The surface covered by the binder consists mainly of helices and loops near the target's N-terminus, along with a little strand and part of the C-terminal tail. The target is a thioesterase domain-containing protein from a Deltaproteobacteria bacterium, and the binder is a nanobody. All structures and binding effects described here are computed predictions, not measurements.

Target sequence: MSTPMSELVAQLVKLNPEARASAINAFSGGLDAHLGLRFTWCDQDKVIATLTAQQEHTQVYGLVHGGVYCSMVEAVGSCGSAMRHLPSGRLPVGVKNQTEFRRGVRAGTILTATGIPSETTEDGSTWQVEITDPSGRLCASGRLTTRALPPGTPVGGKALRLPTSGS

Starting nanobody: QVQLVESGGGLVQAGGSLRLSCAASGYTADLYWVGWYRQAPGKERELVAGIGSTSGDQYYADSVKGRFTISRDNAKNTVYLQMNSLKPEDTAVYYCAAGPGSNWFSIYWGQGTQVTVSS

Folding the sequences together gives this model.
Amino acid sequence: MSTPMSELVAQLVKLNPEARASAINAFSGGLDAHLGLRFTWCDQDKVIATLTAQQEHTQVYGLVHGGVYCSMVEAVGSCGSAMRHLPSGRLPVGVKNQTEFRRGVRAGTILTATGIPSETTEDGSTWQVEITDPSGRLCASGRLTTRALPPGTPVGGKALRLPTSGS
Amino acid sequence: QVQLVESGGGLVQAGGSLRLSCAASGYTADLYWVGWYRQAPGKERELVAGIGSTSGDQYYADSVKGRFTISRDNAKNTVYLQMNSLKPEDTAVYYCAAGPGSNWFSIYWGQGTQVTVSS
């Protein structure tokens, strides 16, 4: 039985980085989609995503919530780690997100998160992520560390498995 | 568990149109995306089109842009692929796939429907 996740990654690898980002957006959901995060570039050495700040992203003082910055670091770092580790059949999971908040922004600001790998081994990778405003000013910087787990490794008390075809 | 059933395949002349349907049944709550793949004889399976349920973002392979349109009818739990201006190179088995966007390990596949485009 081939692994459907591996087949999906094999299809994505054939695309140029912008088309790959477009496909990832169409096949993503959950928190990233609810936040309005959009990937614009995705390859094994660089990931770029944007988020246009809206009122629902703000905290009680009217500035973008620090958790939004953390979520952008998580998404960009996880995408990059997936591009590096899924072709080998290893399942990346986040183990540490360290995000520093440098500048508050208000609704209407387009935030750009740019991630590059800083360390990659068989067993995981670390991605550095910088989040900037349209003027290029640094709003937050972060680092996501992942572990690339073999299939079947328990996470949260459950084994991670690649899905099979047919239900 | 979720089941996906494709329909609408068949034989059509070049330049013609077909509409494929992917009906989802079973426990379908929170499916976040649906995609169409195709596999021609002797070729690798390729991603053709996709639609996100939350974002509404759409993806099309370059080979089908402008000719194929993906759409969703939430009331019927059905996703459609409208295929216009069909070419012999579109001949393939077309597969529907779906899953939650936040859970990369849960991908459901249909059994496929044959599309044959004669010259």

Residues are numbered sequentially along each chain, without an antibody numbering scheme. Each mutation is made in the nanobody and judged against the current lead, initially the starting design.

W104L shrinks a CDR3 tryptophan that only grazes target M5. The modelled interface deteriorates, and the mutant has no reliable pose. The large ring may matter more than its light contact suggests.

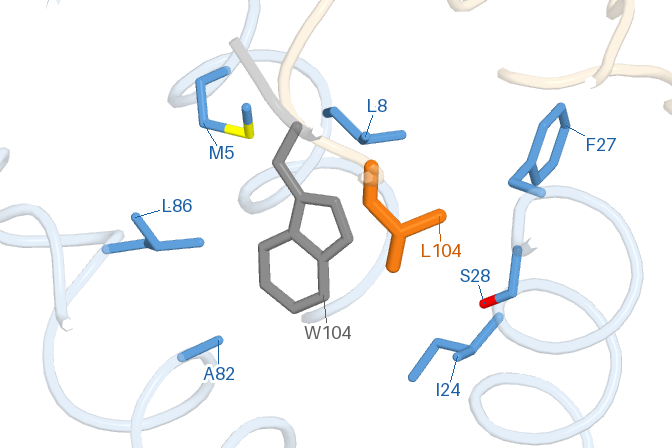
W104L overlaid on the earlier pose near target M5, L8 and F27, with the old side chain gray, the new one orange and target residues blue. These views use one predicted model apiece and draw its polar contacts as dashes; the text goes by what most predictions agree on, which may be fewer bonds.

F105G removes the neighboring CDR3 side chain, which rests against target L91 and L162. The modelled interface deteriorates sharply, leaving no dependable placement. Glycine probably both uncovers these leucines and loosens the loop.

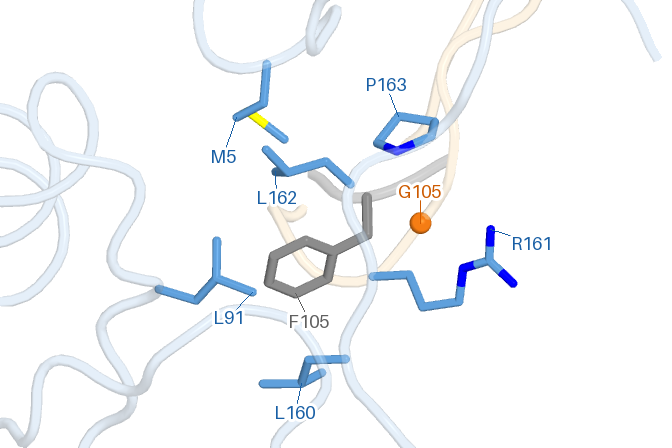
F105G overlaid on the earlier pose, with target L91, L160 and L162.

S106Y puts an aromatic ring at a CDR3 position with no consistent target contact. This mutant's modelled interface is much worse, and its pose is uncertain. There is no lost contact to explain this, though tyrosine may be too bulky here.

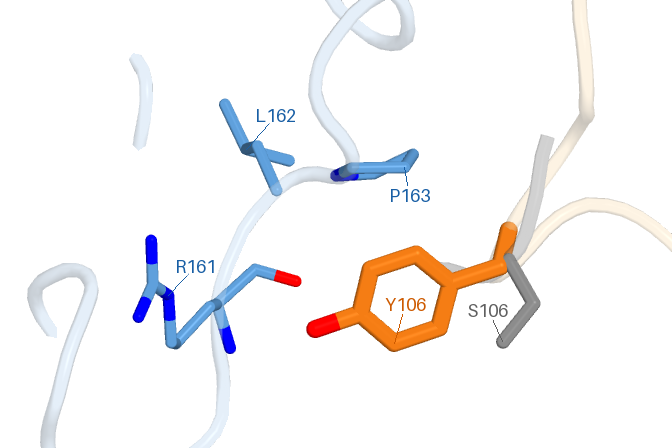
S106Y overlaid on the earlier pose beside target R161, L162 and P163.

I107D introduces a charge in CDR3, where isoleucine brushes target M5 and L8. The modelled interface improves greatly, and the mutant becomes the current lead. D107 lies against target P4 and hydrogen-bonds to the M5 backbone. These residues begin a helix, where exposed backbone NH groups likely welcome a carboxylate. The pose also shifts: binder Y37 bonds to the P4 backbone, A97 meets P4 and Y59 reaches target F27, while binder R45 stops packing against target E7.

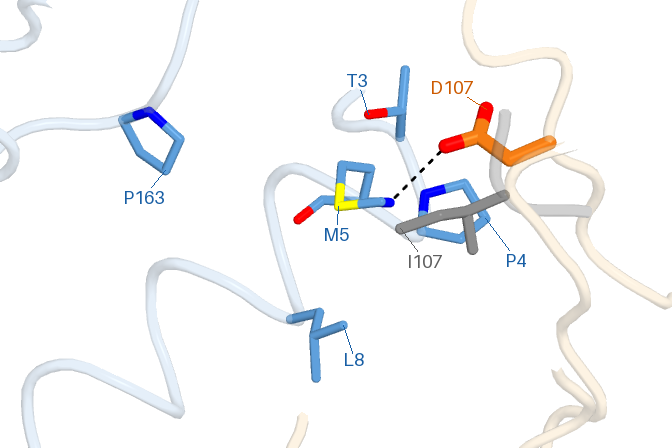
I107D with target T3, P4, M5 and L8.

In CDR1, W33L replaces a tryptophan nestled against target L8 and F27. A large deterioration of the modelled interface follows. Leucine keeps only F27, and the binder shifts, regaining the R45 contact with target E7 but losing those of Y32 with target G30, Y37 with the P4 backbone and Y59 with F27. The broad indole apparently helps hold the whole pose.

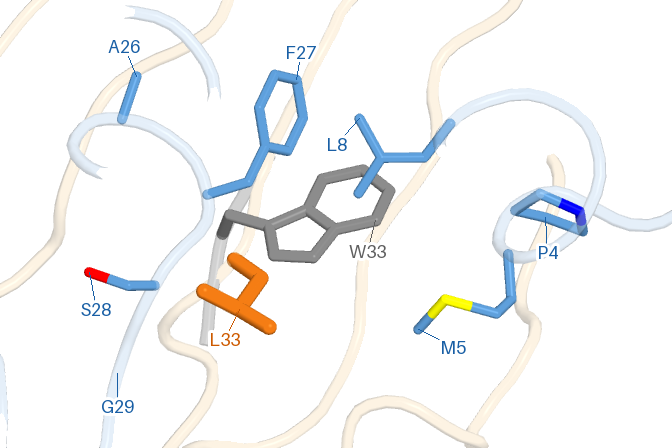
W33L among target P4, M5, L8 and F27.

G50W adds bulk at a CDR2 glycine that lightly touches target A26 and F27. The modelled interface deteriorates badly, and no trustworthy pose emerges. The chains probably approach too closely here to admit tryptophan.

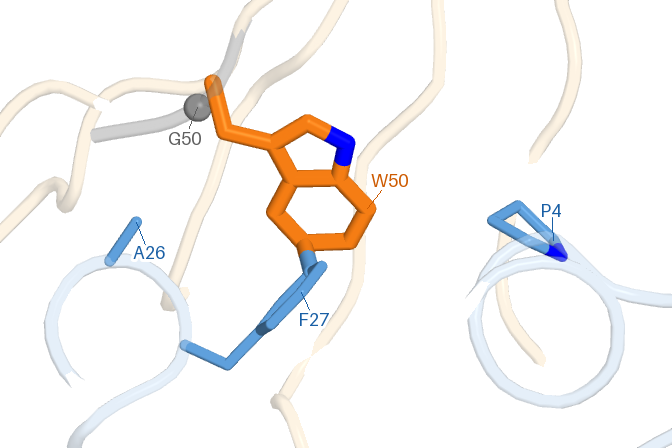
G50W beside target P4, A26 and F27.

G52V alters another CDR2 glycine, whose backbone hydrogen-bonds to that of target A26. Here the modelled interface deteriorates steeply, with no settled binding position. A nonpolar side chain branched at its first carbon may disturb this backbone pairing.

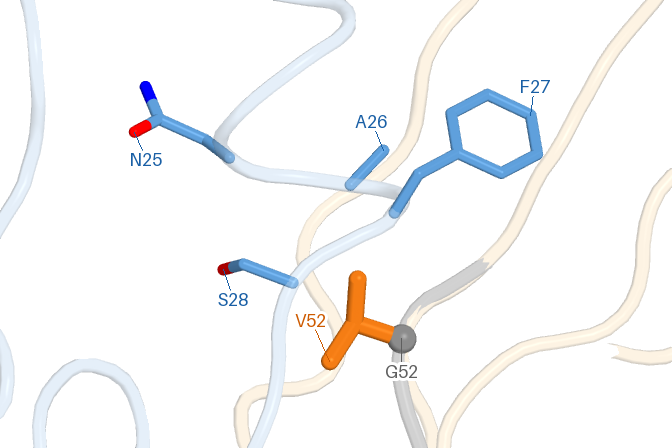
G52V overlaid on the earlier pose, with target N25 through S28.

Y32R exchanges a CDR1 tyrosine lying along the target loop at S28, G29 and G30. The modelled interface is essentially unchanged, so the current lead stays. Arginine keeps G29 and hydrogen-bonds to the S28 backbone, plausibly making up for the lost ring packing.

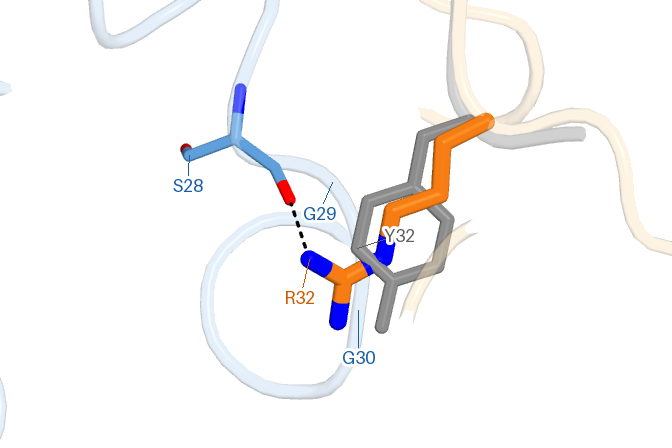
Y32R against target S28, G29 and G30.

Y59Q takes away a CDR2 ring that contacts target L15, S22, A23 and F27. The modelled interface suffers heavily, and the binder cannot be placed with confidence. Flexible, polar glutamine is probably a poor cover for this largely nonpolar patch.

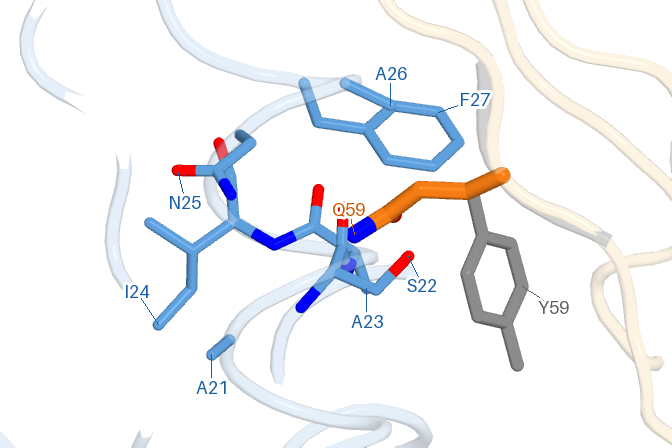
Y59Q overlaid on the earlier pose near target S22, A23 and F27.

G52I returns to the glycine paired with the backbone of target A26. The result is a severe deterioration of the modelled interface, without a credible pose. Isoleucine shares valine's branching and nonpolar character, so the cause may be the same.

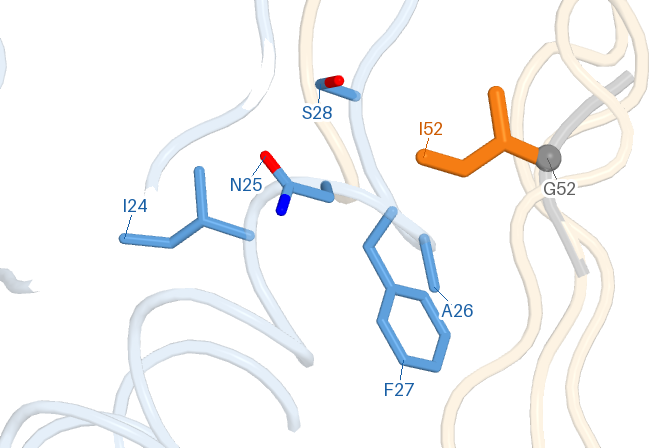
G52I overlaid on the earlier pose, with target I24 through S28.

D107L swaps out the aspartate that sits against target P4 and bonds to the M5 backbone. The modelled interface deteriorates drastically, and the pose becomes unreliable. Leucine is similar in size but its side chain cannot accept a hydrogen bond, which suggests that polarity is what counts here.

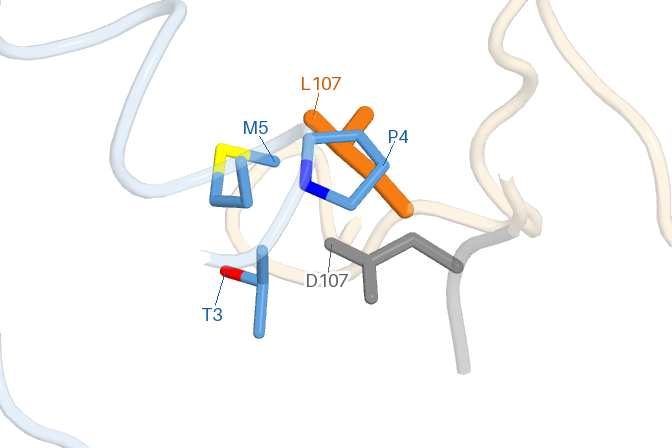
D107L overlaid on the earlier pose beside target T3, P4 and M5.

G52N places an amide on the glycine that bonds to target A26. The modelled interface improves, making I107D/G52N the current lead. N52 retains the backbone pairing, packs against A26 and adds hydrogen bonds to the A26 and S28 backbone. Binder Y32 gains a bond to target H34, and W33 reaches P4 and M5, although Y32 loses target G30, Y37 loses E7 and L47 no longer packs against Q11. Asparagine likely succeeds where valine and isoleucine fail because it can satisfy exposed backbone groups, and it may also suit a glycine-like conformation better.

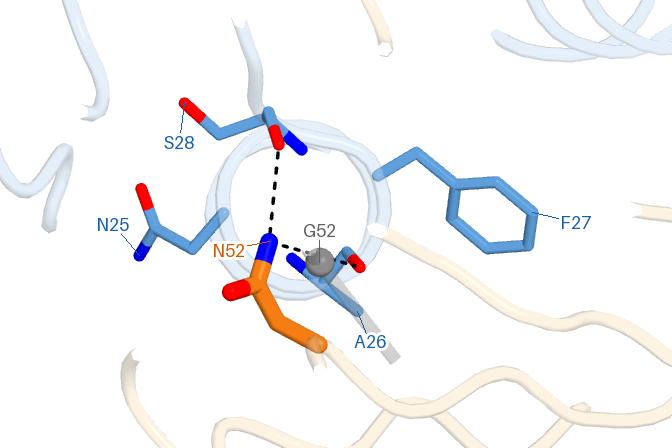
G52N with target N25, A26, F27 and S28.

D57L removes a CDR2 charge that forms a salt bridge with target R38, on a side chain also touching N25. The modelled interface holds about level, and the mutation is not kept. Leucine packs against both residues, so the salt bridge appears replaceable by nonpolar contact.

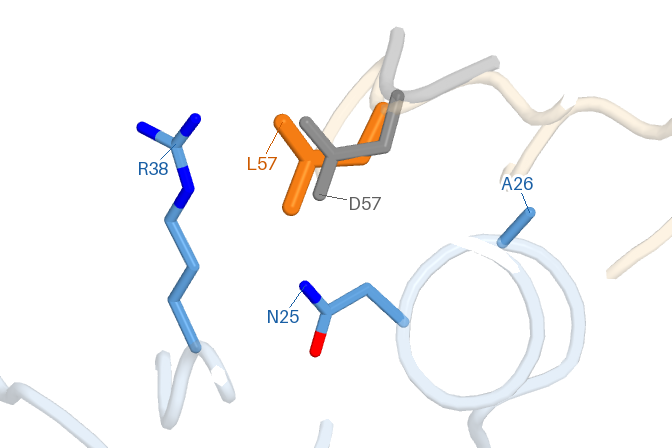
D57L near target N25, A26 and R38.

D107I restores the original isoleucine in place of the aspartate engaging target P4 and the M5 backbone. Even with N52 present, the modelled interface deteriorates greatly. Isoleucine merely skims target L8. Binder W33 trades P4 and M5 for a bond to the target F27 backbone, and W104 loses target S6. Renewed packing of binder L47 against Q11 and Y59 against F27 does not compensate, supporting the idea that aspartate anchors the start of the helix.

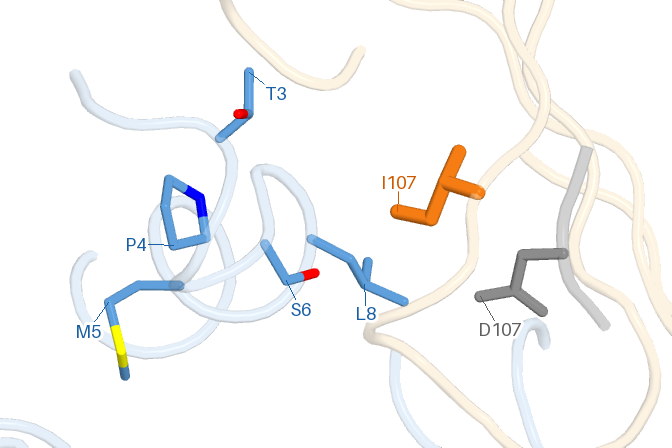
D107I beside target P4, M5 and L8.

A97K lengthens and charges a small residue at the base of CDR3 that abuts target P4. The modelled interface comes out far worse, with no well-defined pose. Lysine probably crowds the proline, and its charge may be hard to bury.

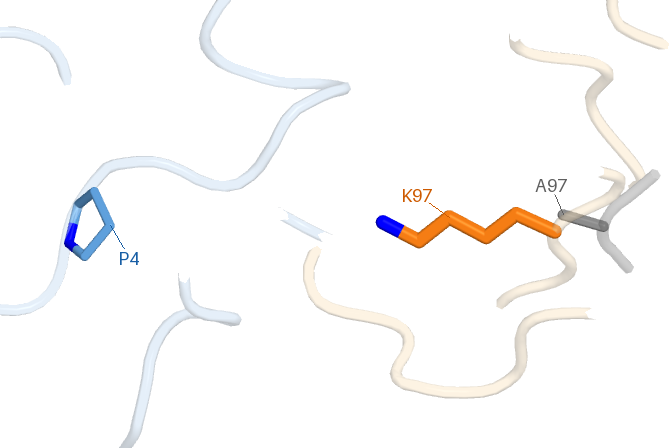
A97K next to target P4.

G101Y adds a ring to a CDR3 glycine in faint contact with target M5, F27, S28 and G29. The modelled interface deteriorates. Tyrosine finds no lasting partner, and although binder N52 gains a bond to the target N25 backbone, R45 loses its bond to Q11 and W104 leaves target S6 and L160. The substitution may reshape CDR3.

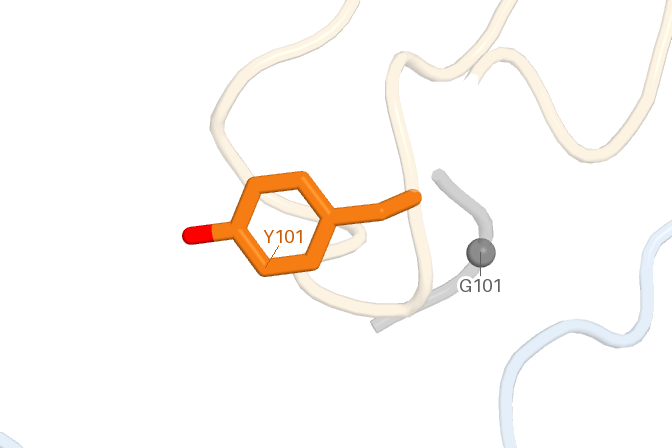
G101Y with the old binder overlaid on the new pose and no target residue close enough to draw.

T54R changes a CDR2 threonine that has no persistent target contact in the current lead. The modelled interface improves, and the mutation is kept. Arginine itself only brushes target H34, but binder L47 now meets target L8, N52 bonds to the N25 backbone and F105 reaches A159. The benefit may be indirect, as arginine's own contact hardly explains it.

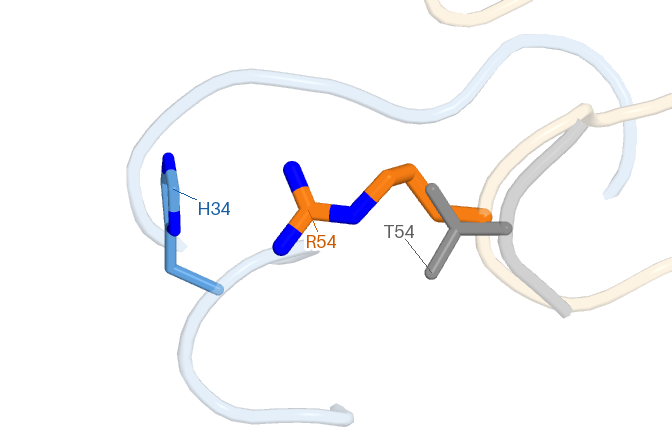
T54R near target H34.

The best design overall is G52N/T54R/I107D, with a confidently predicted interface that is much improved over the start.

Final nanobody: QVQLVESGGGLVQAGGSLRLSCAASGYTADLYWVGWYRQAPGKERELVAGINSRSGDQYYADSVKGRFTISRDNAKNTVYLQMNSLKPEDTAVYYCAAGPGSNWFSDYWGQGTQVTVSS

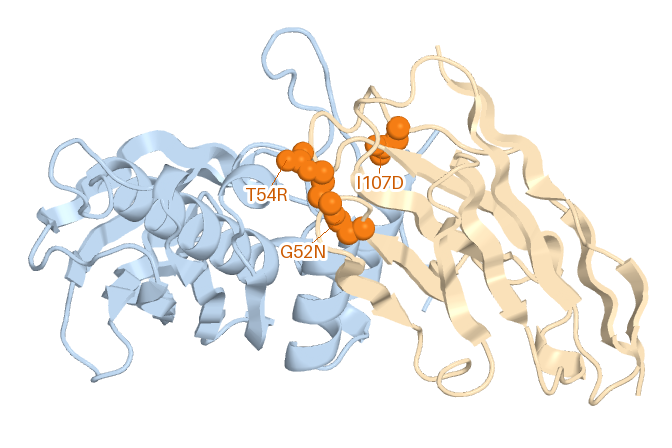
The final complex, with the target pale blue, the binder pale orange and side chains that differ from the start as orange spheres.

Against this target, the predictions favor polar side chains that meet exposed backbone: aspartate at binder position 107 for the helix beginning at target P4 and M5, and asparagine at 52 for the stretch from N25 to S28. They also favor aromatic packing, with binder W33 against target P4, M5 and F27, Y59 against L15, S22 and A23, and W104 and F105 against the C-terminal tail, W104 also spanning the first helix. Arginine is preferred to threonine at binder position 54, for unclear reasons, while 32 tolerates arginine and 57 tolerates leucine. The changes predicted to weaken binding, and so to be avoided, are aliphatic side chains at 107, valine or isoleucine at 52, smaller replacements at 33, 59, 104 and 105, and large residues at 50, 97, 101 and 106.